Nanobody design against a large polyvalent protein associated domain

A tryptophan on a short helical stretch, flanked by a lysine and an arginine, is the landmark of this binding site. The target is a large polyvalent protein associated domain-containing protein from Eubacteriales. All structures and binding effects described here are computed, not measured.

Target sequence: MSDIEEILAALTPKWFDRATVYTGSEGEFRYRFRREKETVSAAVYTRLCYEKAEDVEEREFPRDEQGVESLRQWVAERYQSFLSSNKG

Starting nanobody: QVQLQESGGGLVQAGSSLRLACAATGSSISTMFMGWYRQAPGKQRGMVAIIYDDGDTDYADSVKGRFTISRDNAKNTVYLQMNSLKPEDTATYYCHALDPIRRGGEATLKGYWGQGTQVTVSS

Predicted complex (target, then binder):
Amino acid sequence: MSDIEEILAALTPKWFDRATVYTGSEGEFRYRFRREKETVSAAVYTRLCYEKAEDVEEREFPRDEQGVESLRQWVAERYQSFLSSNKG
Amino acid sequence: QVQLQESGGGLVQAGSSLRLACAATGSSISTMFMGWYRQAPGKQRGMVAIIYDDGDTDYADSVKGRFTISRDNAKNTVYLQMNSLKPEDTATYYCHALDPIRRGGEATLKGYWGQGTQVTVSS
């Protein structure tokens, strides 16, 4: 199991009571979760920091158990797509 | 850097209790999110219990009312008290530390895992 899969398994809505922004990486794959008013904005990108990356994909999810599950699935799918693109 | 060592697993009959311990060395766990996860063969690793840095907790639905996570910051140790064990609780149990390294309102995630301890519950 990769580190990102383990981080996603640990993610809960209560994380967003403790910090506004969480960032992490797995090799060149990067992710960022930002607390919004009623949602979490999840971003994935590569190589560069969020502010400079040119390939940012971003999506909002409800800040509850169901929304966090959708976030996990989306980020996991993006990571698998990243791995497939880098097998080359 | 933190290193995690689980102990307390074993083979027990259904209805028994066990207490797992996770001793941390290298850094204080007082500001970390600590947790127990479990993995049975052929399944994904799943959350069992989390204790946050402020003492709030989360549990998987399947263990609510039976398991209790606790933290002793003076001993740098986290515990999982497991009561009314069922065969379905059979798994390798892993301790996890998530260090939300904070600068301002942002946290950079760093996770650490133990090696795991086996819990086997026979009917």

Numbering runs sequentially along each chain, without an antibody scheme. Residues belong to the nanobody unless identified as the target's.

The tryptophan, target Trp15, initially touches Phe33 in CDR1, Tyr52 in CDR2, and Leu98 and Leu109 in CDR3. CDR2 aspartates form salt bridges with target Lys14 and Arg18. The CDR3 backbone hydrogen-bonds along the target's Thr20 to Thr23 segment, while framework residues meet the target's first helix. This nanobody is the first baseline, the running best against which each new design is compared.

1. Four CDR3 swaps, Leu98 to Phe, Pro100 to Leu, Leu109 to Ile and Gly111 to Leu, are together expected to enhance affinity. Position 98 moves from target Trp15 to target Ile7 and Ala10, and Leu100 rests against target Tyr22, which proline only grazes. Ile109 keeps the backbone hydrogen bond to target Thr23, and Leu111 reaches target Asp3, Glu6 and Ile7. More buried nonpolar surface may explain the gain, though no single swap can be credited. All four enter the baseline.

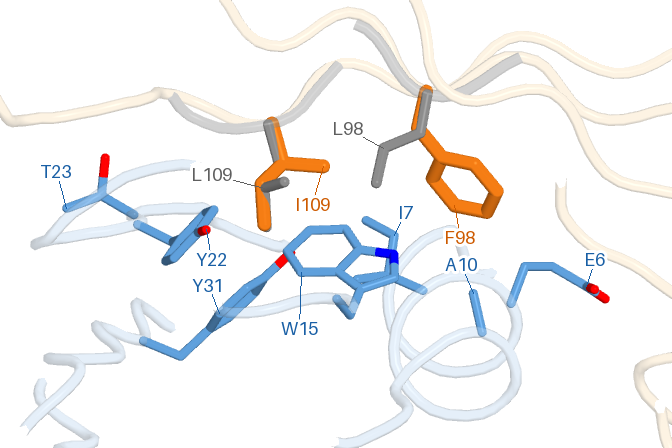
Leu109 to Ile and Leu98 to Phe, with old side chains gray, new ones orange, and target residues including Ile7, Trp15 and Tyr22 blue. Each close-up shows one of several predicted models, with close polar atoms joined by dashes; the description keeps to bonds found in a majority of the models.

2. Swapping Asp54 to Lys, Phe98 to Met, Glu106 to Tyr and Leu111 to Arg is expected to reduce affinity sharply. No reliable complex emerges, so the new contacts are unknown. In the baseline, Asp54 pairs with target Arg18, and a lysine there could turn attraction into repulsion.

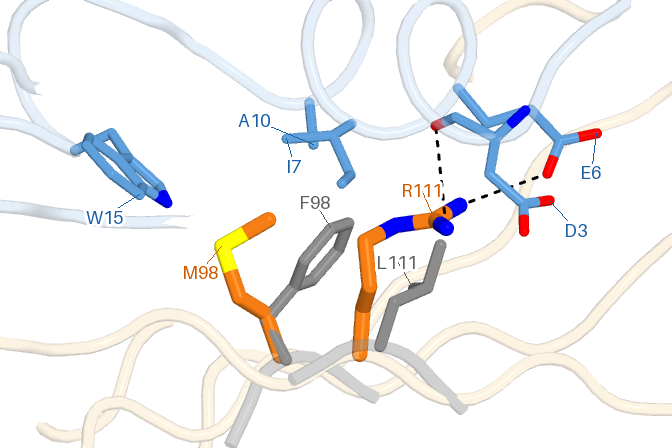
Leu111 to Arg and Phe98 to Met, near target Glu6, Ile7 and Ala10.

3. Phe98 to Tyr with Ile109 to Asn is expected to reduce affinity greatly. Both baseline residues touch target Ile7, and Ile109 also meets target Trp15 and Tyr22. Polar groups are plausibly costly to bury in this greasy patch, but the binding position is too uncertain to check.

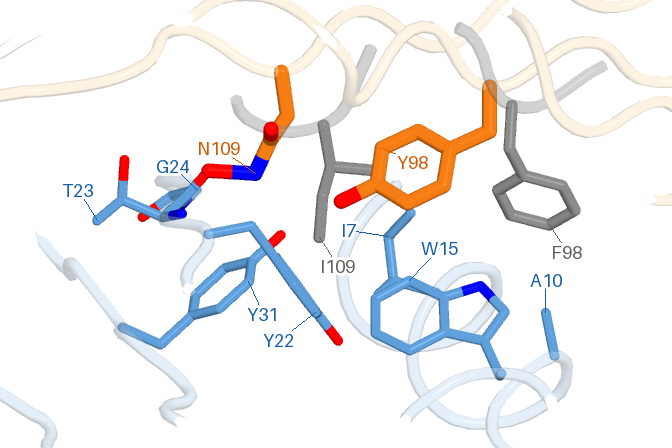
Ile109 to Asn and Phe98 to Tyr, among target Ile7, Trp15 and Tyr22.

4. The next design combines Tyr52 to Asp, His96 to Asn, Ala107 to Leu and Leu111 to Met, and a large reduction in affinity is expected. It removes the ring that lies against target Lys14, Trp15 and Arg18 and alters two neighbours of target Glu6. Without a dependable structure, these effects cannot be separated.

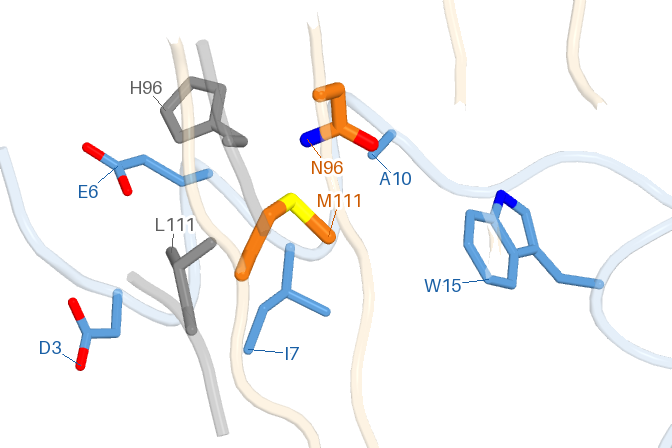
Leu111 to Met and His96 to Asn, beside target Asp3, Glu6 and Ile7.

5. Asp58 to Gln with Gly105 to Gln is expected to leave affinity about unchanged. Position 58 loses its salt bridge to target Lys14 and its hydrogen bond to target Thr12, but Asp54 picks up the lysine, perhaps compensating. Gln105 keeps glycine's backbone hydrogen bonds to target Thr20 and Val21. Neither swap is carried forward.

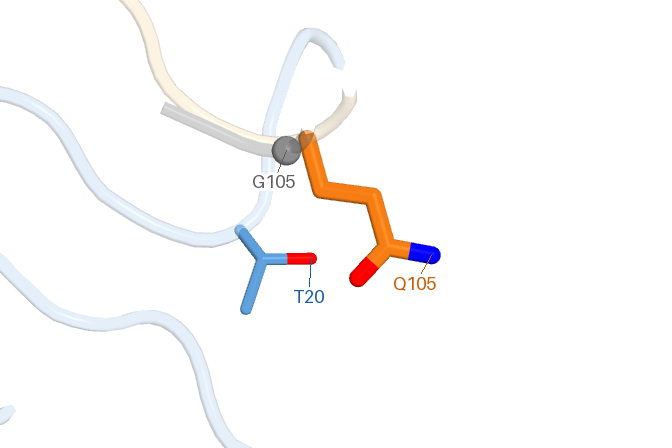
Gly105 to Gln, next to target Thr20.

6. On its own, Tyr52 to Trp is expected to reduce affinity substantially. Tryptophan still touches target Lys14 and Arg18, but loses tyrosine's contact with target Trp15 and its hydrogen bond to target Thr12. Nearby Ile50 and Thr57 lose contacts too, suggesting that the larger ring disturbs the seating of CDR2.

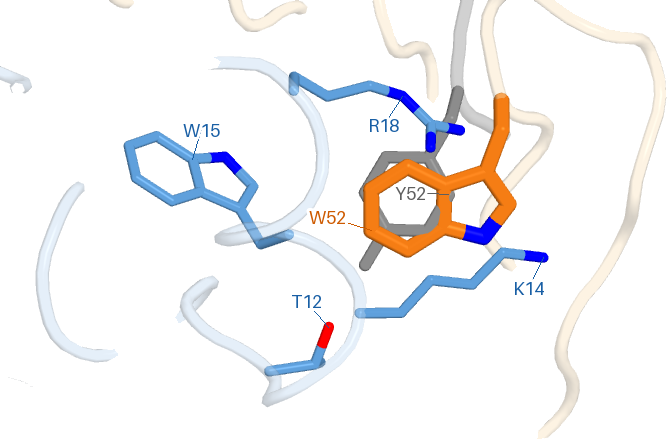
Tyr52 to Trp, with target Thr12, Lys14, Trp15 and Arg18.

7. Pairing Tyr52 to Leu with Leu100 to Asn is expected to reduce affinity steeply. The first swap removes an aromatic ring from beside target Trp15, and the second puts an amide where leucine meets target Tyr22. Either could weaken packing, although the nanobody cannot be placed with confidence.

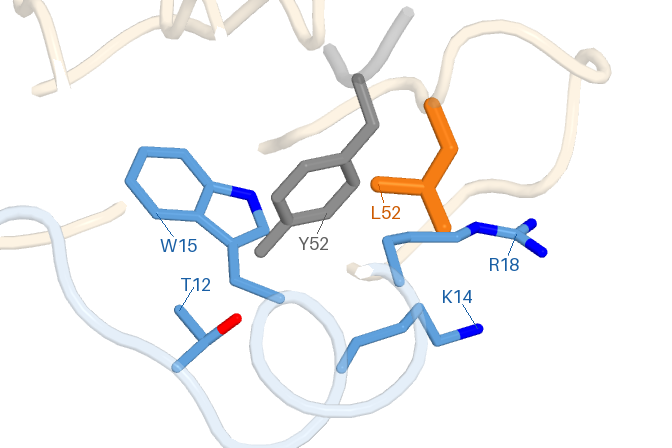
Tyr52 to Leu, near target Lys14, Trp15 and Arg18.

8. Asp58 to Gln, now alone, is expected to reduce affinity greatly. Glutamine gives up aspartate's hold on target Thr12 and Lys14, and Tyr52 also loses its hydrogen bond to that threonine. The same swap is tolerated alongside Gln105 in design 5, so its cost appears to depend on the rest of the interface.

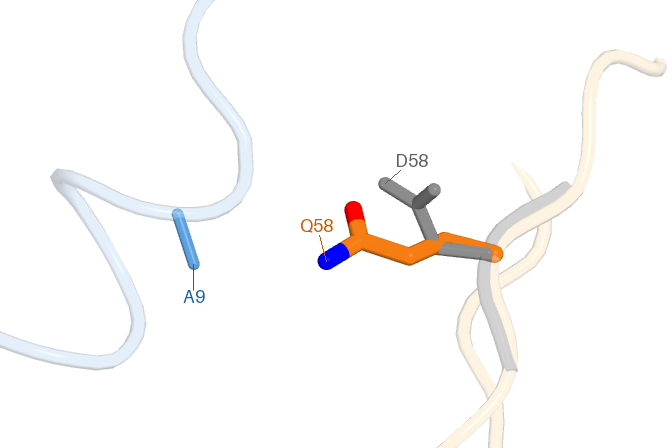
Asp58 to Gln near target Ala9, with the old binder laid onto the new pose.

9. With Tyr52 to Ala and Asp54 to Asn, a large reduction in affinity is expected. Both original residues engage target Arg18, one by packing and one by charge. Removing the ring and the charge together probably loosens CDR2, though there is no trustworthy pose to confirm it.

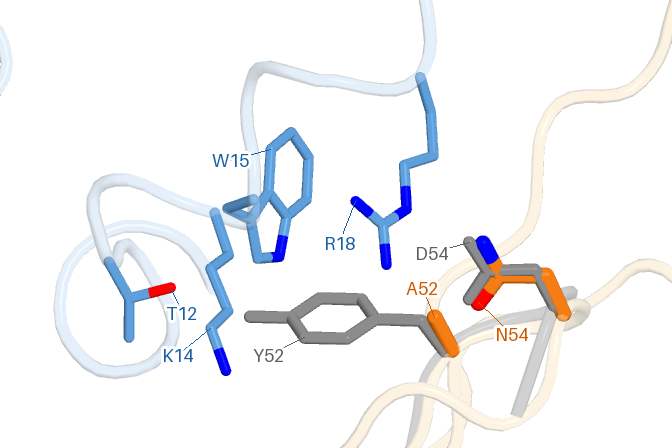
Tyr52 to Ala and Asp54 to Asn, overlaid on the earlier design's pose near target Lys14, Trp15 and Arg18.

10. Tyr52 to Phe, Phe98 to Ser, Leu100 to Met and Leu111 to Phe are jointly expected to reduce affinity. Phe52 preserves the ring contacts but has no hydroxyl to offer target Thr12. Ser98 leaves target Ile7 and Ala10 and hydrogen-bonds to target Trp15, which Met100 and Phe111 also reach. Asp58 loses its salt bridge to target Lys14. The extra contact with the tryptophan apparently does not repay these losses.

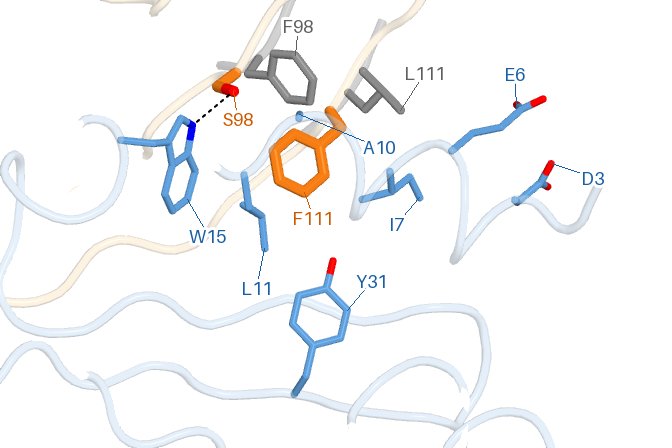
Leu111 to Phe and Phe98 to Ser, around target Ile7, Ala10 and Trp15.

11. Changing Asp53 to Arg, Asp56 to Ser, Asp58 to Asn and Leu111 to Phe is expected to reduce affinity severely. In the baseline, Asp53 pairs with target Arg18, and the other two aspartates with target Lys14. Stripping negative charge from opposite this basic patch is a likely cause, but the bound arrangement is unresolved.

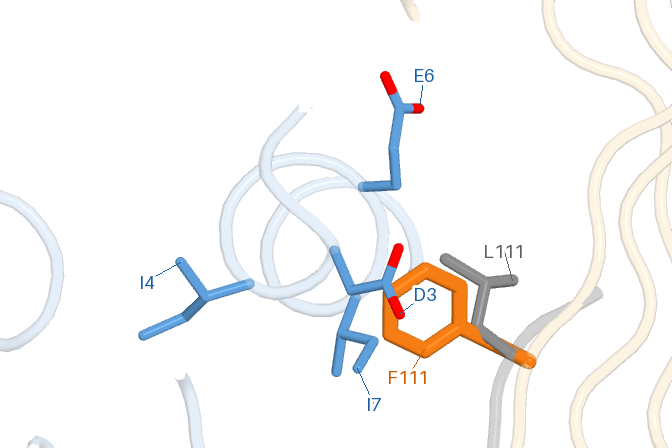
Leu111 to Phe, overlaid on the earlier design's pose beside target Asp3, Glu6 and Ile7.

12. The single swap Gly105 to Asp is expected to enhance affinity. The backbone hydrogen bonds to target Thr20 and Val21 remain, while aspartate adds hydrogen bonds to that threonine and rests against it and target Ala19. Arg102 also gains contact with target Arg18. A short polar side chain seems to secure this end of the backbone pairing, and Asp105 joins the baseline.

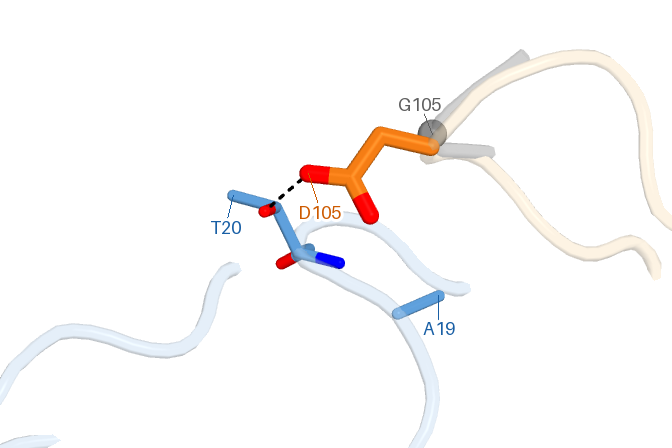
Gly105 to Asp, beside target Ala19 and Thr20.

13. In CDR1, Thr31 to Ile is expected to reduce affinity. Neither residue makes lasting contact with the target. His96 loses its contact with target Glu6, but the contacts do not really explain the result.

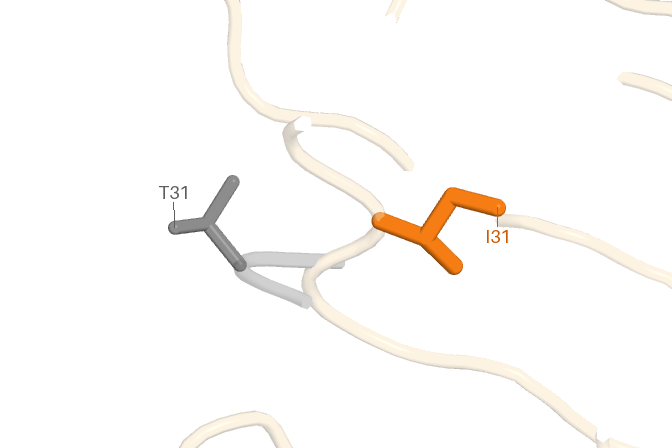
Thr31 to Ile, with the old binder laid onto the new pose and no target residue close enough to draw.

14. Asp58 to Tyr with Leu111 to Gly is expected to enhance affinity greatly. Surprisingly, both positions lose contacts: Tyr58 lets go of target Thr12 and Lys14, and the restored glycine only brushes target Asp3. Elsewhere, Tyr52 shifts its hydrogen bond from target Thr12 to the backbone of target Ala10, Tyr37 meets target Glu6, and Arg45 meets target Met1. Less bulk at position 111 may let the target helix settle differently, but neither swap is tested alone. Both enter the baseline.

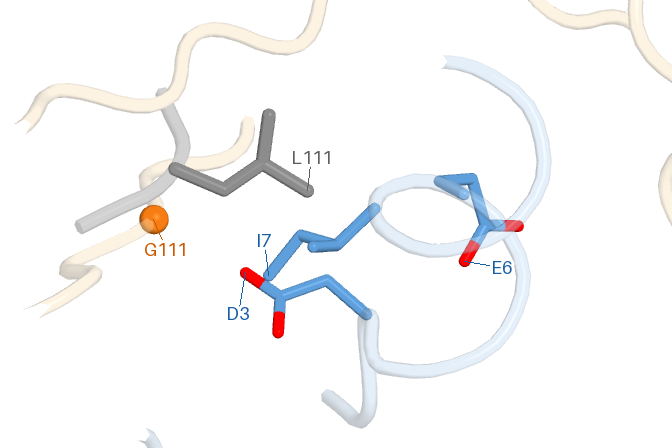
Leu111 to Gly, facing target Asp3, Glu6 and Ile7.

15. A design with Tyr52 to Pro, Tyr58 to Lys, His96 to Tyr and Arg102 to Leu is expected to reduce affinity. Tyr96 keeps histidine's hydrogen bond to target Asp3, and positions 58 and 102 make little or no contact either way. Proline loses tyrosine's hold on target Ala10 and Trp15, while Phe33 slips off target Trp15 and Arg18. These losses are the likeliest explanation.

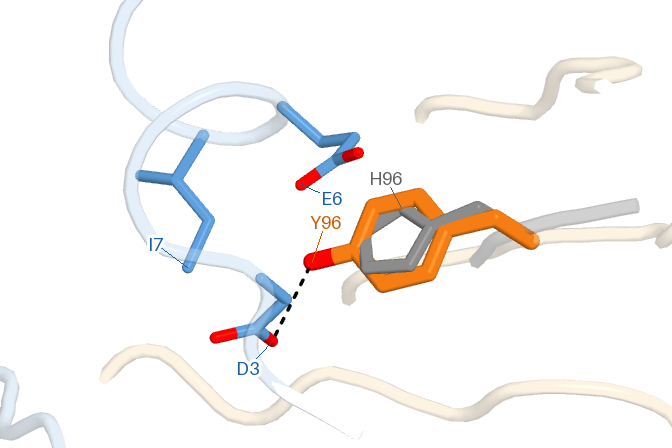
His96 to Tyr, near target Asp3, Glu6 and Ile7.

16. Leu100 to Gln alone is expected to reduce affinity sharply. In this baseline, leucine nestles against target Trp15, Arg18 and Tyr22, whereas glutamine only skims the latter two. Tyr52 also loses its packing against target Ala10 and Trp15. A polar amide appears to be a poor substitute for hydrocarbon beside these aromatic rings.

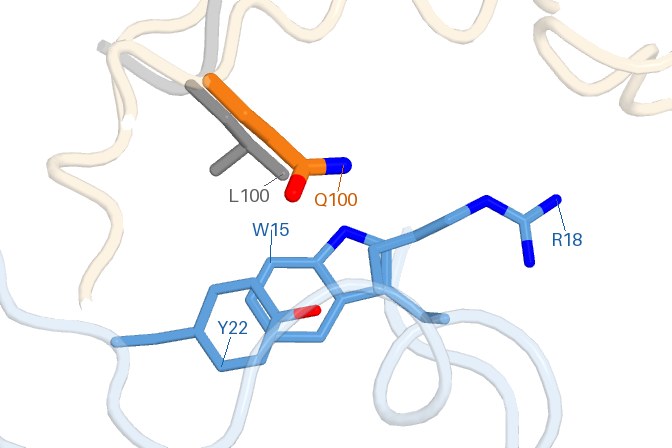
Leu100 to Gln, among target Trp15, Arg18 and Tyr22.

Design 14 is the best overall, with a confidently modelled interface and much higher predicted affinity than the start. It carries Asp58 to Tyr, Leu98 to Phe, Pro100 to Leu, Gly105 to Asp and Leu109 to Ile.

Final nanobody: QVQLQESGGGLVQAGSSLRLACAATGSSISTMFMGWYRQAPGKQRGMVAIIYDDGDTYYADSVKGRFTISRDNAKNTVYLQMNSLKPEDTATYYCHAFDLIRRGDEATIKGYWGQGTQVTVSS

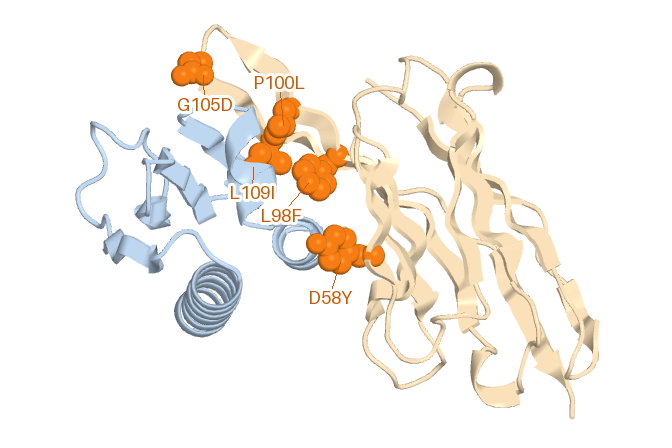
The whole final complex, with the target pale blue, the binder pale orange, and side chains that differ from the start as orange spheres.

Against this target, the predictions favor nonpolar cover for target Trp15, Ile7, Ala10 and Tyr22, supplied by Phe33, Phe98, Leu100 and Ile109. Of these, only Leu100 is supported by a single swap. They also favor tyrosine at position 52, whose ring packs while its hydroxyl can hydrogen-bond. Around this core, they favor aspartates at 53, 54 and 56 facing target Lys14 and Arg18, another at 105 beside target Thr20, and an intact backbone pairing through positions 105, 107 and 109.

The predictions argue against replacing Tyr52, placing polar side chains at 98, 100 or 109, or making CDR2 more positive, though much of that evidence comes from combined swaps. Positions 58 and 111 are best judged in context: the favored pair, tyrosine and glycine, hardly contacts the target at all.